A leucine on one helix of the target, Transfer Agent from Roseovarius, lies at the heart of this site, where the first and fourth helices of a 93-residue minibinder both reach it. All structures and binding effects described here come from structure prediction, not from experiments.

The target sequence, possibly one domain of the protein: MSARRGTVSFEAGGVSYTARLSTNAMVAYEDLTSGETVLEALVKLDGGAPSSRRLRNLMFVAIEGDHSLEEIGDLMDAMGMEEVGRVLRKTARAAFPNAIAEEGVEGNGEPTPKPRKGSKALPPAT

The starting binder: SEALKREGEVIFENALKIFEAFGVDTKELEKIKKRFFKAAENPDEDTDKILEELIELFKKSRKKNVPKIKDKKTRRGLRLGINFLIDLTKMMI

A model of the two together, with the target as the first chain:
Amino acid sequence: MSARRGTVSFEAGGVSYTARLSTNAMVAYEDLTSGETVLEALVKLDGGAPSSRRLRNLMFVAIEGDHSLEEIGDLMDAMGMEEVGRVLRKTARAAFPNAIAEEGVEGNGEPTPKPRKGSKALPPAT
Amino acid sequence: SEALKREGEVIFENALKIFEAFGVDTKELEKIKKRFFKAAENPDEDTDKILEELIELFKKSRKKNVPKIKDKKTRRGLRLGINFLIDLTKMMI
């Protein structure tokens, strides 16, 4: 497993971005949140505890480059919450492929197509 | 080294937070944490072996603790959290 694993590319407003939950991103998230960890945040989002602050903070640390929190908030407004959720879900799956795939993050008890690996870590959590 | 210490901080802080959030006993986790950071100060020590022991602790903890949780959503949360911890630890090896 290499340090480059887990990178996701996306485009917003004609600009290309990359996102990755690297070790540095995970440390930065703890610093930004005064101790909440990335894995706590992902579990809470899966469990139906959405938070605009949690989503922004995850995007801020995951998106590579030198951005401010304000710039990330504006980016999220331009993307819309559905696209933010898609990007974060892809980023989490890229970082933790076995955990998300094996635990059936398609949702507890929801009738989804079984051959498809639905990414339900974020949106259905409510 | 600095990289090893940073890796350890990420792994063990996530593990402690998840264990504490779900009421899982942390005694064995704390013992492995102490061994890891002591080994990280000594370049002759094999920290990858300690991280492999940590993965085994996570697997045993999952097998022991997940079935005891009666609430379905909480049970899924602990199982997912431990699976994240296993992937995270493997990423650092």

That leucine is target Leu39. Each design below makes a substitution in the binder and is compared with the working design, the best one so far, beginning with the starting binder.

Q: What does Arg79Tyr, on helix 4, do to the starting binder?

A: Predicted binding is greatly reduced. Arg79 rests against target Glu103 and forms a salt bridge with it, whereas the tyrosine variant cannot be placed reliably on the target. Losing the charge pair is a plausible cause, and arginine stays.

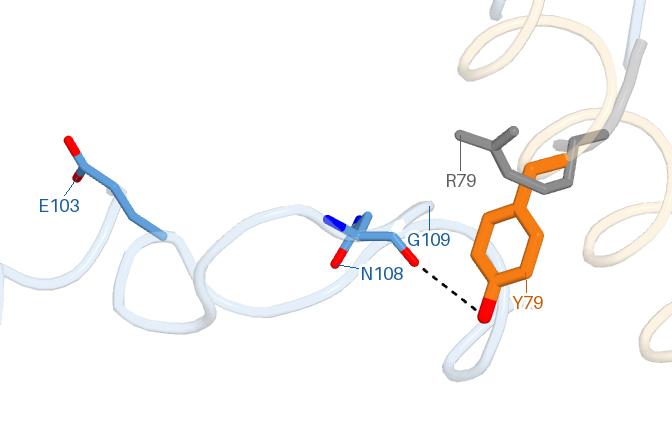
Arg79Tyr, with the old side chain in gray, the new one in orange, and target Glu103, Asn108 and Gly109 in blue. Only one of the repeated predictions is pictured each time, with dashes for its possible hydrogen bonds; the description keeps to bonds found in a majority of the models.

Q: How does Lys73Arg, on the same helix, fare?

A: Predicted binding is essentially unchanged. Lysine has no lasting contact with the target, while arginine reaches target Gly47 and hydrogen bonds to its backbone. Binder Arg76, Arg79 and Asn83 lose contacts with target Glu103, which may cancel the gain. The substitution is not kept.

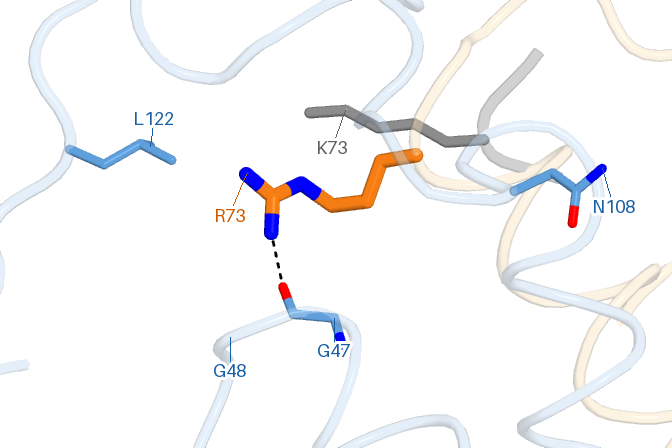
Lys73Arg, shown with target Gly47 and Gly48.

Q: What follows from Phe84Ile, on helix 4?

A: This design is a poorer predicted binder, so it is set aside. Phe84 sits in a hydrophobic patch of target Leu39, Leu42, Val43, Phe96, Ala99 and Ile100. Isoleucine no longer reaches Val43 or Ile100, and binder Ile18 loses touch with target Leu39. A side chain that branches next to the backbone may fit this patch awkwardly.

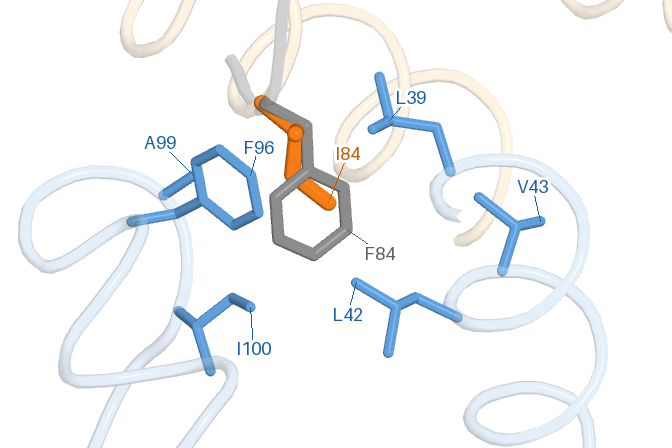
Phe84Ile among target Leu39, Leu42, Val43, Phe96 and Ile100.

Q: And Leu80Phe, one helical turn away?

A: The variant is predicted to bind far more weakly. Leu80 lies against target Asp46 and Glu103, but with phenylalanine no dependable arrangement of the complex emerges. The rigid ring may be too bulky here, and leucine remains.

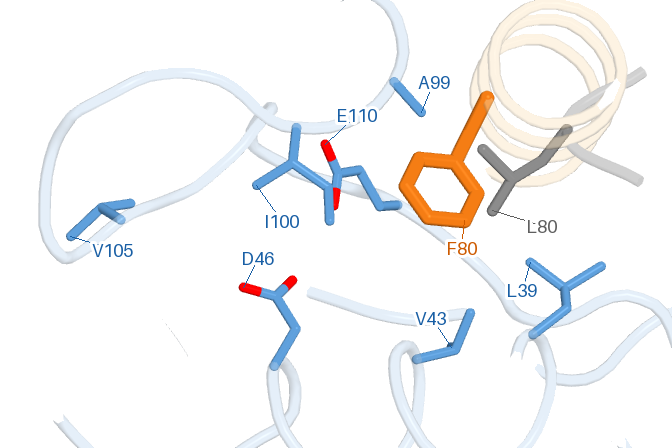
Leu80Phe, with target Val43, Asp46, Ala99 and Ile100.

Q: What is the effect of Phe84Leu?

A: Predicted binding is greatly improved, and this becomes the working design. Leucine keeps the phenylalanine's hydrophobic partners except target Val43. The binder shifts, bringing its Leu80 onto target Val43 and Ala99 while giving up some contacts with Glu103. Since isoleucine does worse, shape probably matters as well as size: leucine branches farther from the backbone and may let the helix settle more comfortably.

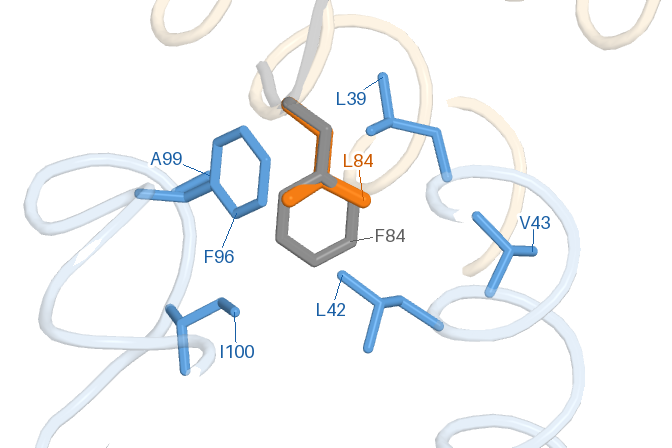
Phe84Leu among target Leu39, Leu42, Val43, Phe96 and Ala99.

Q: How does Leu84Lys compare with the working design?

A: It is a much poorer predicted binder and is dropped. Where leucine nestles among target Leu39, Leu42, Phe96, Ala99 and Ile100, lysine leaves the binder's placement uncertain. Burying a charge among nonpolar side chains is costly, which likely explains the result.

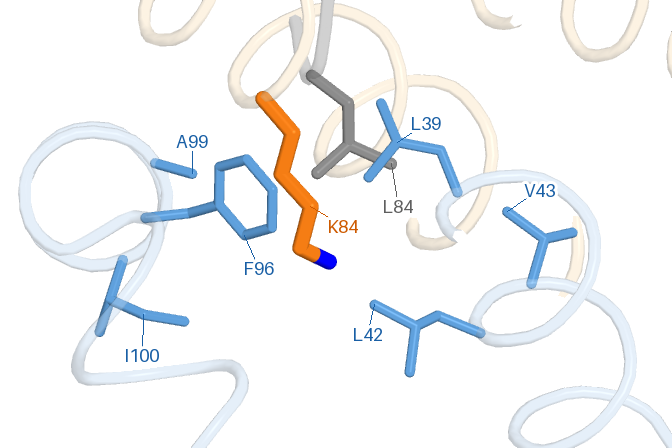
Leu84Lys, with target Leu39, Leu42, Phe96 and Ile100.

Q: What happens with Asn14Glu, on helix 1?

A: Predicted binding stays about level, and asparagine is retained. Asn14 touches target Thr37 and Leu39, hydrogen bonding to the former and to the backbone of the latter. Glutamate preserves these contacts and adds target Met26 and a bond to the Val38 backbone. It also puts a negative charge near target Glu30, which may offset the additions.

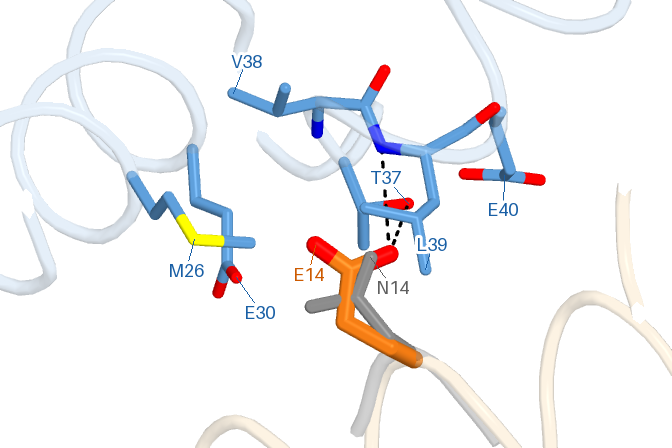
Asn14Glu, with target Met26, Glu30, Thr37, Val38 and Leu39.

Q: What does Lys17Met, a turn along helix 1, do?

A: Predicted binding is sharply reduced, so lysine stays. Both side chains lie against target Glu40, and elsewhere binder Val10 loses contact with target Met26. Removing a positive charge beside a glutamate may hurt, but the contacts do not fully explain so large a drop.

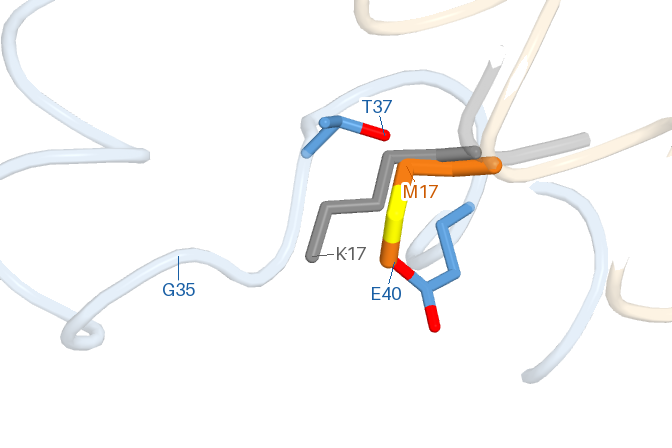
Lys17Met, shown with target Gly35, Thr37 and Glu40.

Q: How does the binder respond to Asn14Gln?

A: There is little change in predicted binding. The longer amide repeats asparagine's hydrogen bonds to target Thr37 and the Leu39 backbone, and binder Ile18 gains contact with target Glu40. Either amide seems able to do the job, and the working design keeps Asn14.

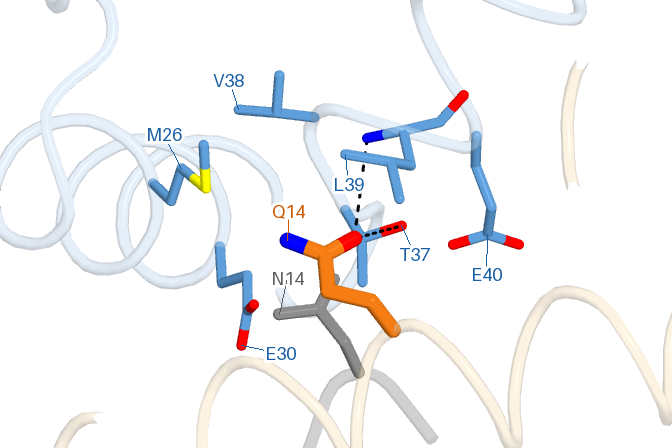
Asn14Gln, with target Thr37, Leu39 and Glu40.

Q: What comes of Asp87His, on helix 4?

A: This design is predicted to bind much more weakly and is not kept. Asp87 touches target Phe96 and hydrogen bonds to the Asn98 side chain and the backbone of Asn98 and Ala99. The histidine variant has no trustworthy bound position. A small carboxylate is well suited to accepting bonds from backbone amides, an arrangement the larger ring probably cannot copy.

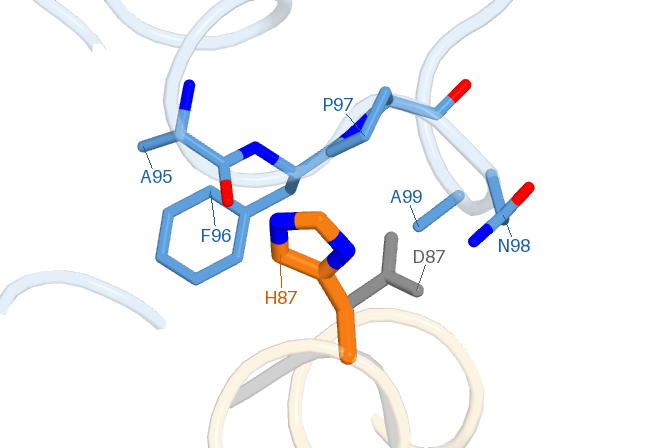
Asp87His laid onto the earlier design's pose, with target Phe96, Asn98 and Ala99.

Q: Where does Arg76Lys, on helix 4, leave the design?

A: Predicted binding is effectively unchanged. Lysine forms a salt bridge with target Asp46 just as arginine does, suggesting that the charge matters more than the group carrying it. Arg76 remains.

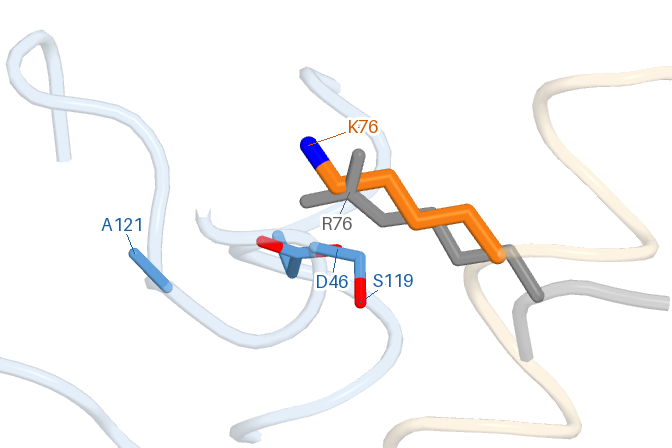
Arg76Lys, with target Asp46, Ser119 and Ala121.

Q: What is the result of Glu13His, on helix 1?

A: The variant is predicted to bind about as well as the working design and is not carried forward. Glu13 sits near target Glu30, a like charge. Histidine hydrogen bonds to Glu30 instead and touches target Thr37, but this mostly neutral side chain apparently adds too little to matter.

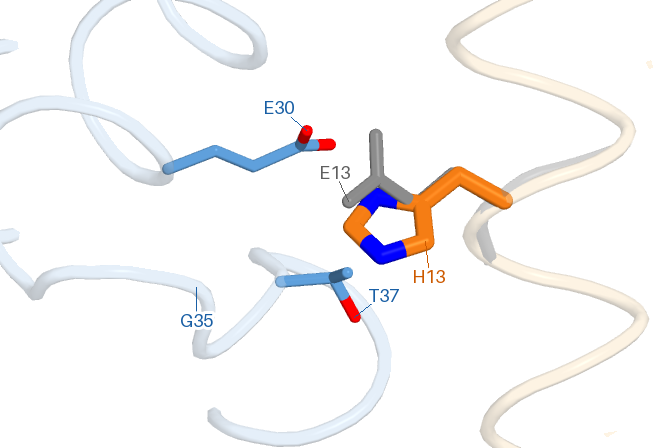
Glu13His, shown with target Glu30, Gly35 and Thr37.

Q: How does Arg76Tyr fare?

A: Predicted binding is greatly reduced, and arginine stays. Tyrosine still lies against target Asp46 but cannot form the salt bridge. Taken with the tolerance of lysine, this points to a need for positive charge at binder position 76.

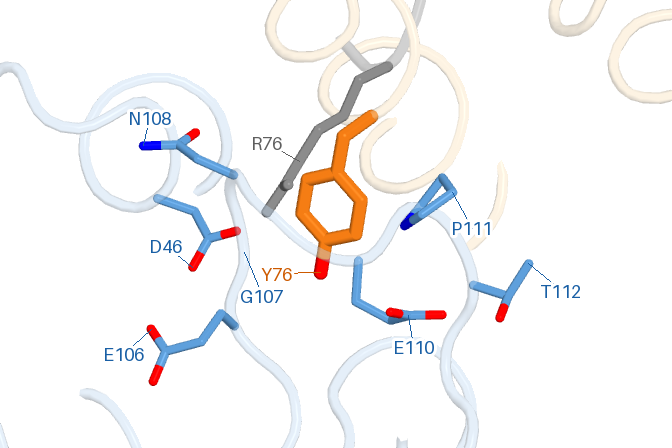
Arg76Tyr, with target Asp46, Glu106 and Glu110.

Q: What about Glu13Arg?

A: This is a better predicted binder and becomes the working design. Arginine rests against target Glu30 and Thr37, replacing the like-charge pairing with a salt bridge to Glu30. Its full positive charge and long reach may supply what histidine's hydrogen bond does not.

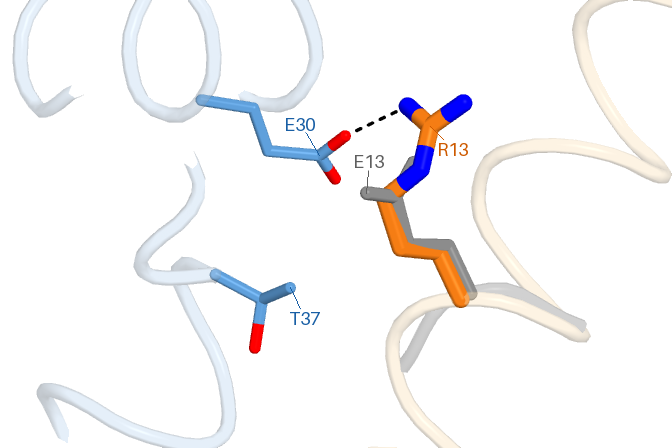
Glu13Arg, shown with target Glu30 and Thr37.

Q: With Arg13 in place, what does Leu84Lys do?

A: The design is predicted to bind far more weakly, so leucine is retained. This time lysine is placed against target Leu39, Leu42 and Phe96, but it lacks leucine's contacts with Ala99 and Ile100. The salt bridge from binder Arg76 to target Asp46 also disappears, as does the contact of binder Leu80 with target Val43. The patch again appears inhospitable to a charge.

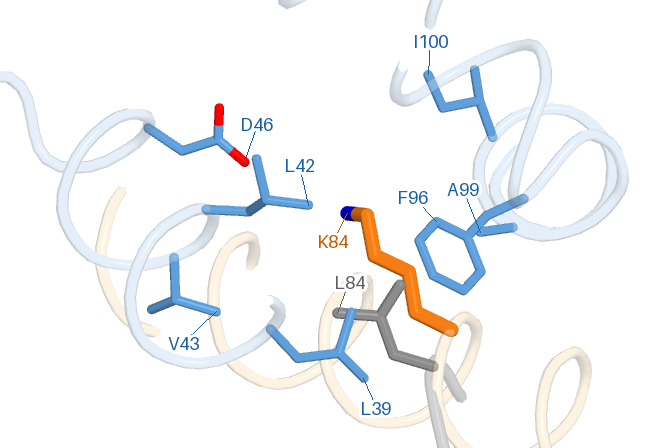
Leu84Lys, with target Leu39, Leu42, Val43, Asp46 and Phe96.

Q: What is the effect of Met91Ser, near the end of helix 4?

A: Predicted binding is improved, and the substitution is kept. Methionine only grazes target Ala95 and Phe96. Serine hydrogen bonds to target Arg5, and binder Leu88 gains contact with that arginine too. A small polar side chain may leave room for Arg5 to approach while offering it a partner.

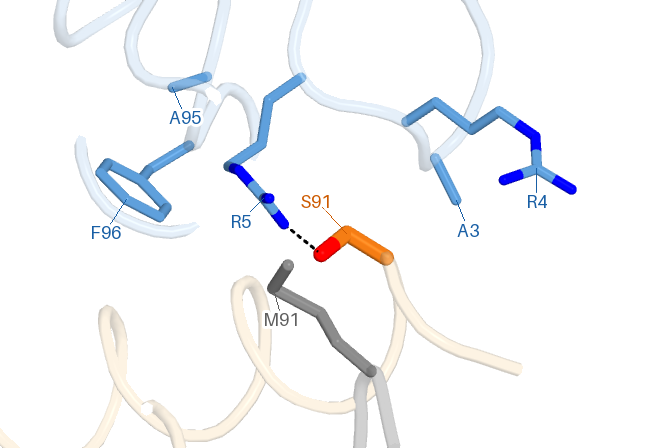
Met91Ser, with target Arg5, Ala95 and Phe96.

The best design overall is Glu13Arg+Phe84Leu+Met91Ser, a far better predicted binder than the start, with a confidently modelled interface.

Its sequence: SEALKREGEVIFRNALKIFEAFGVDTKELEKIKKRFFKAAENPDEDTDKILEELIELFKKSRKKNVPKIKDKKTRRGLRLGINLLIDLTKSMI

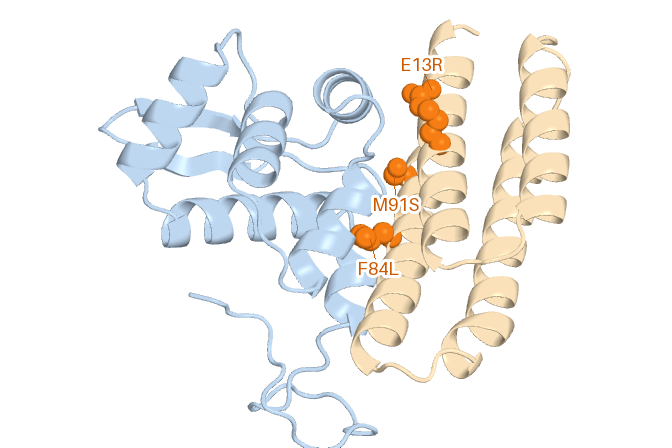
The whole final complex, with the target in pale blue, the binder in pale orange and the side chains that differ from the start as orange spheres.

Against this target, the predictions favor a hydrophobic center with matched polar groups around it. Binder Ile18, Leu84, Leu85 and Leu88 gather on target Leu39, while binder Phe22 and Leu80 cover target Val43. At position 84, leucine is preferred to phenylalanine, and phenylalanine to isoleucine.

Around that center, they favor arginine at binder position 13 for target Glu30, arginine or lysine at 76 for target Asp46, and lysine at 17 beside target Glu40. Aspartate at 87 suits the backbone of target Asn98 and Ala99, and serine at 91 suits target Arg5. Position 14 can hydrogen bond to target Thr37 with asparagine, glutamine or glutamate.

They disfavor lysine at binder position 84, methionine at 17, phenylalanine at 80, histidine at 87, and tyrosine in place of arginine at 76 or 79.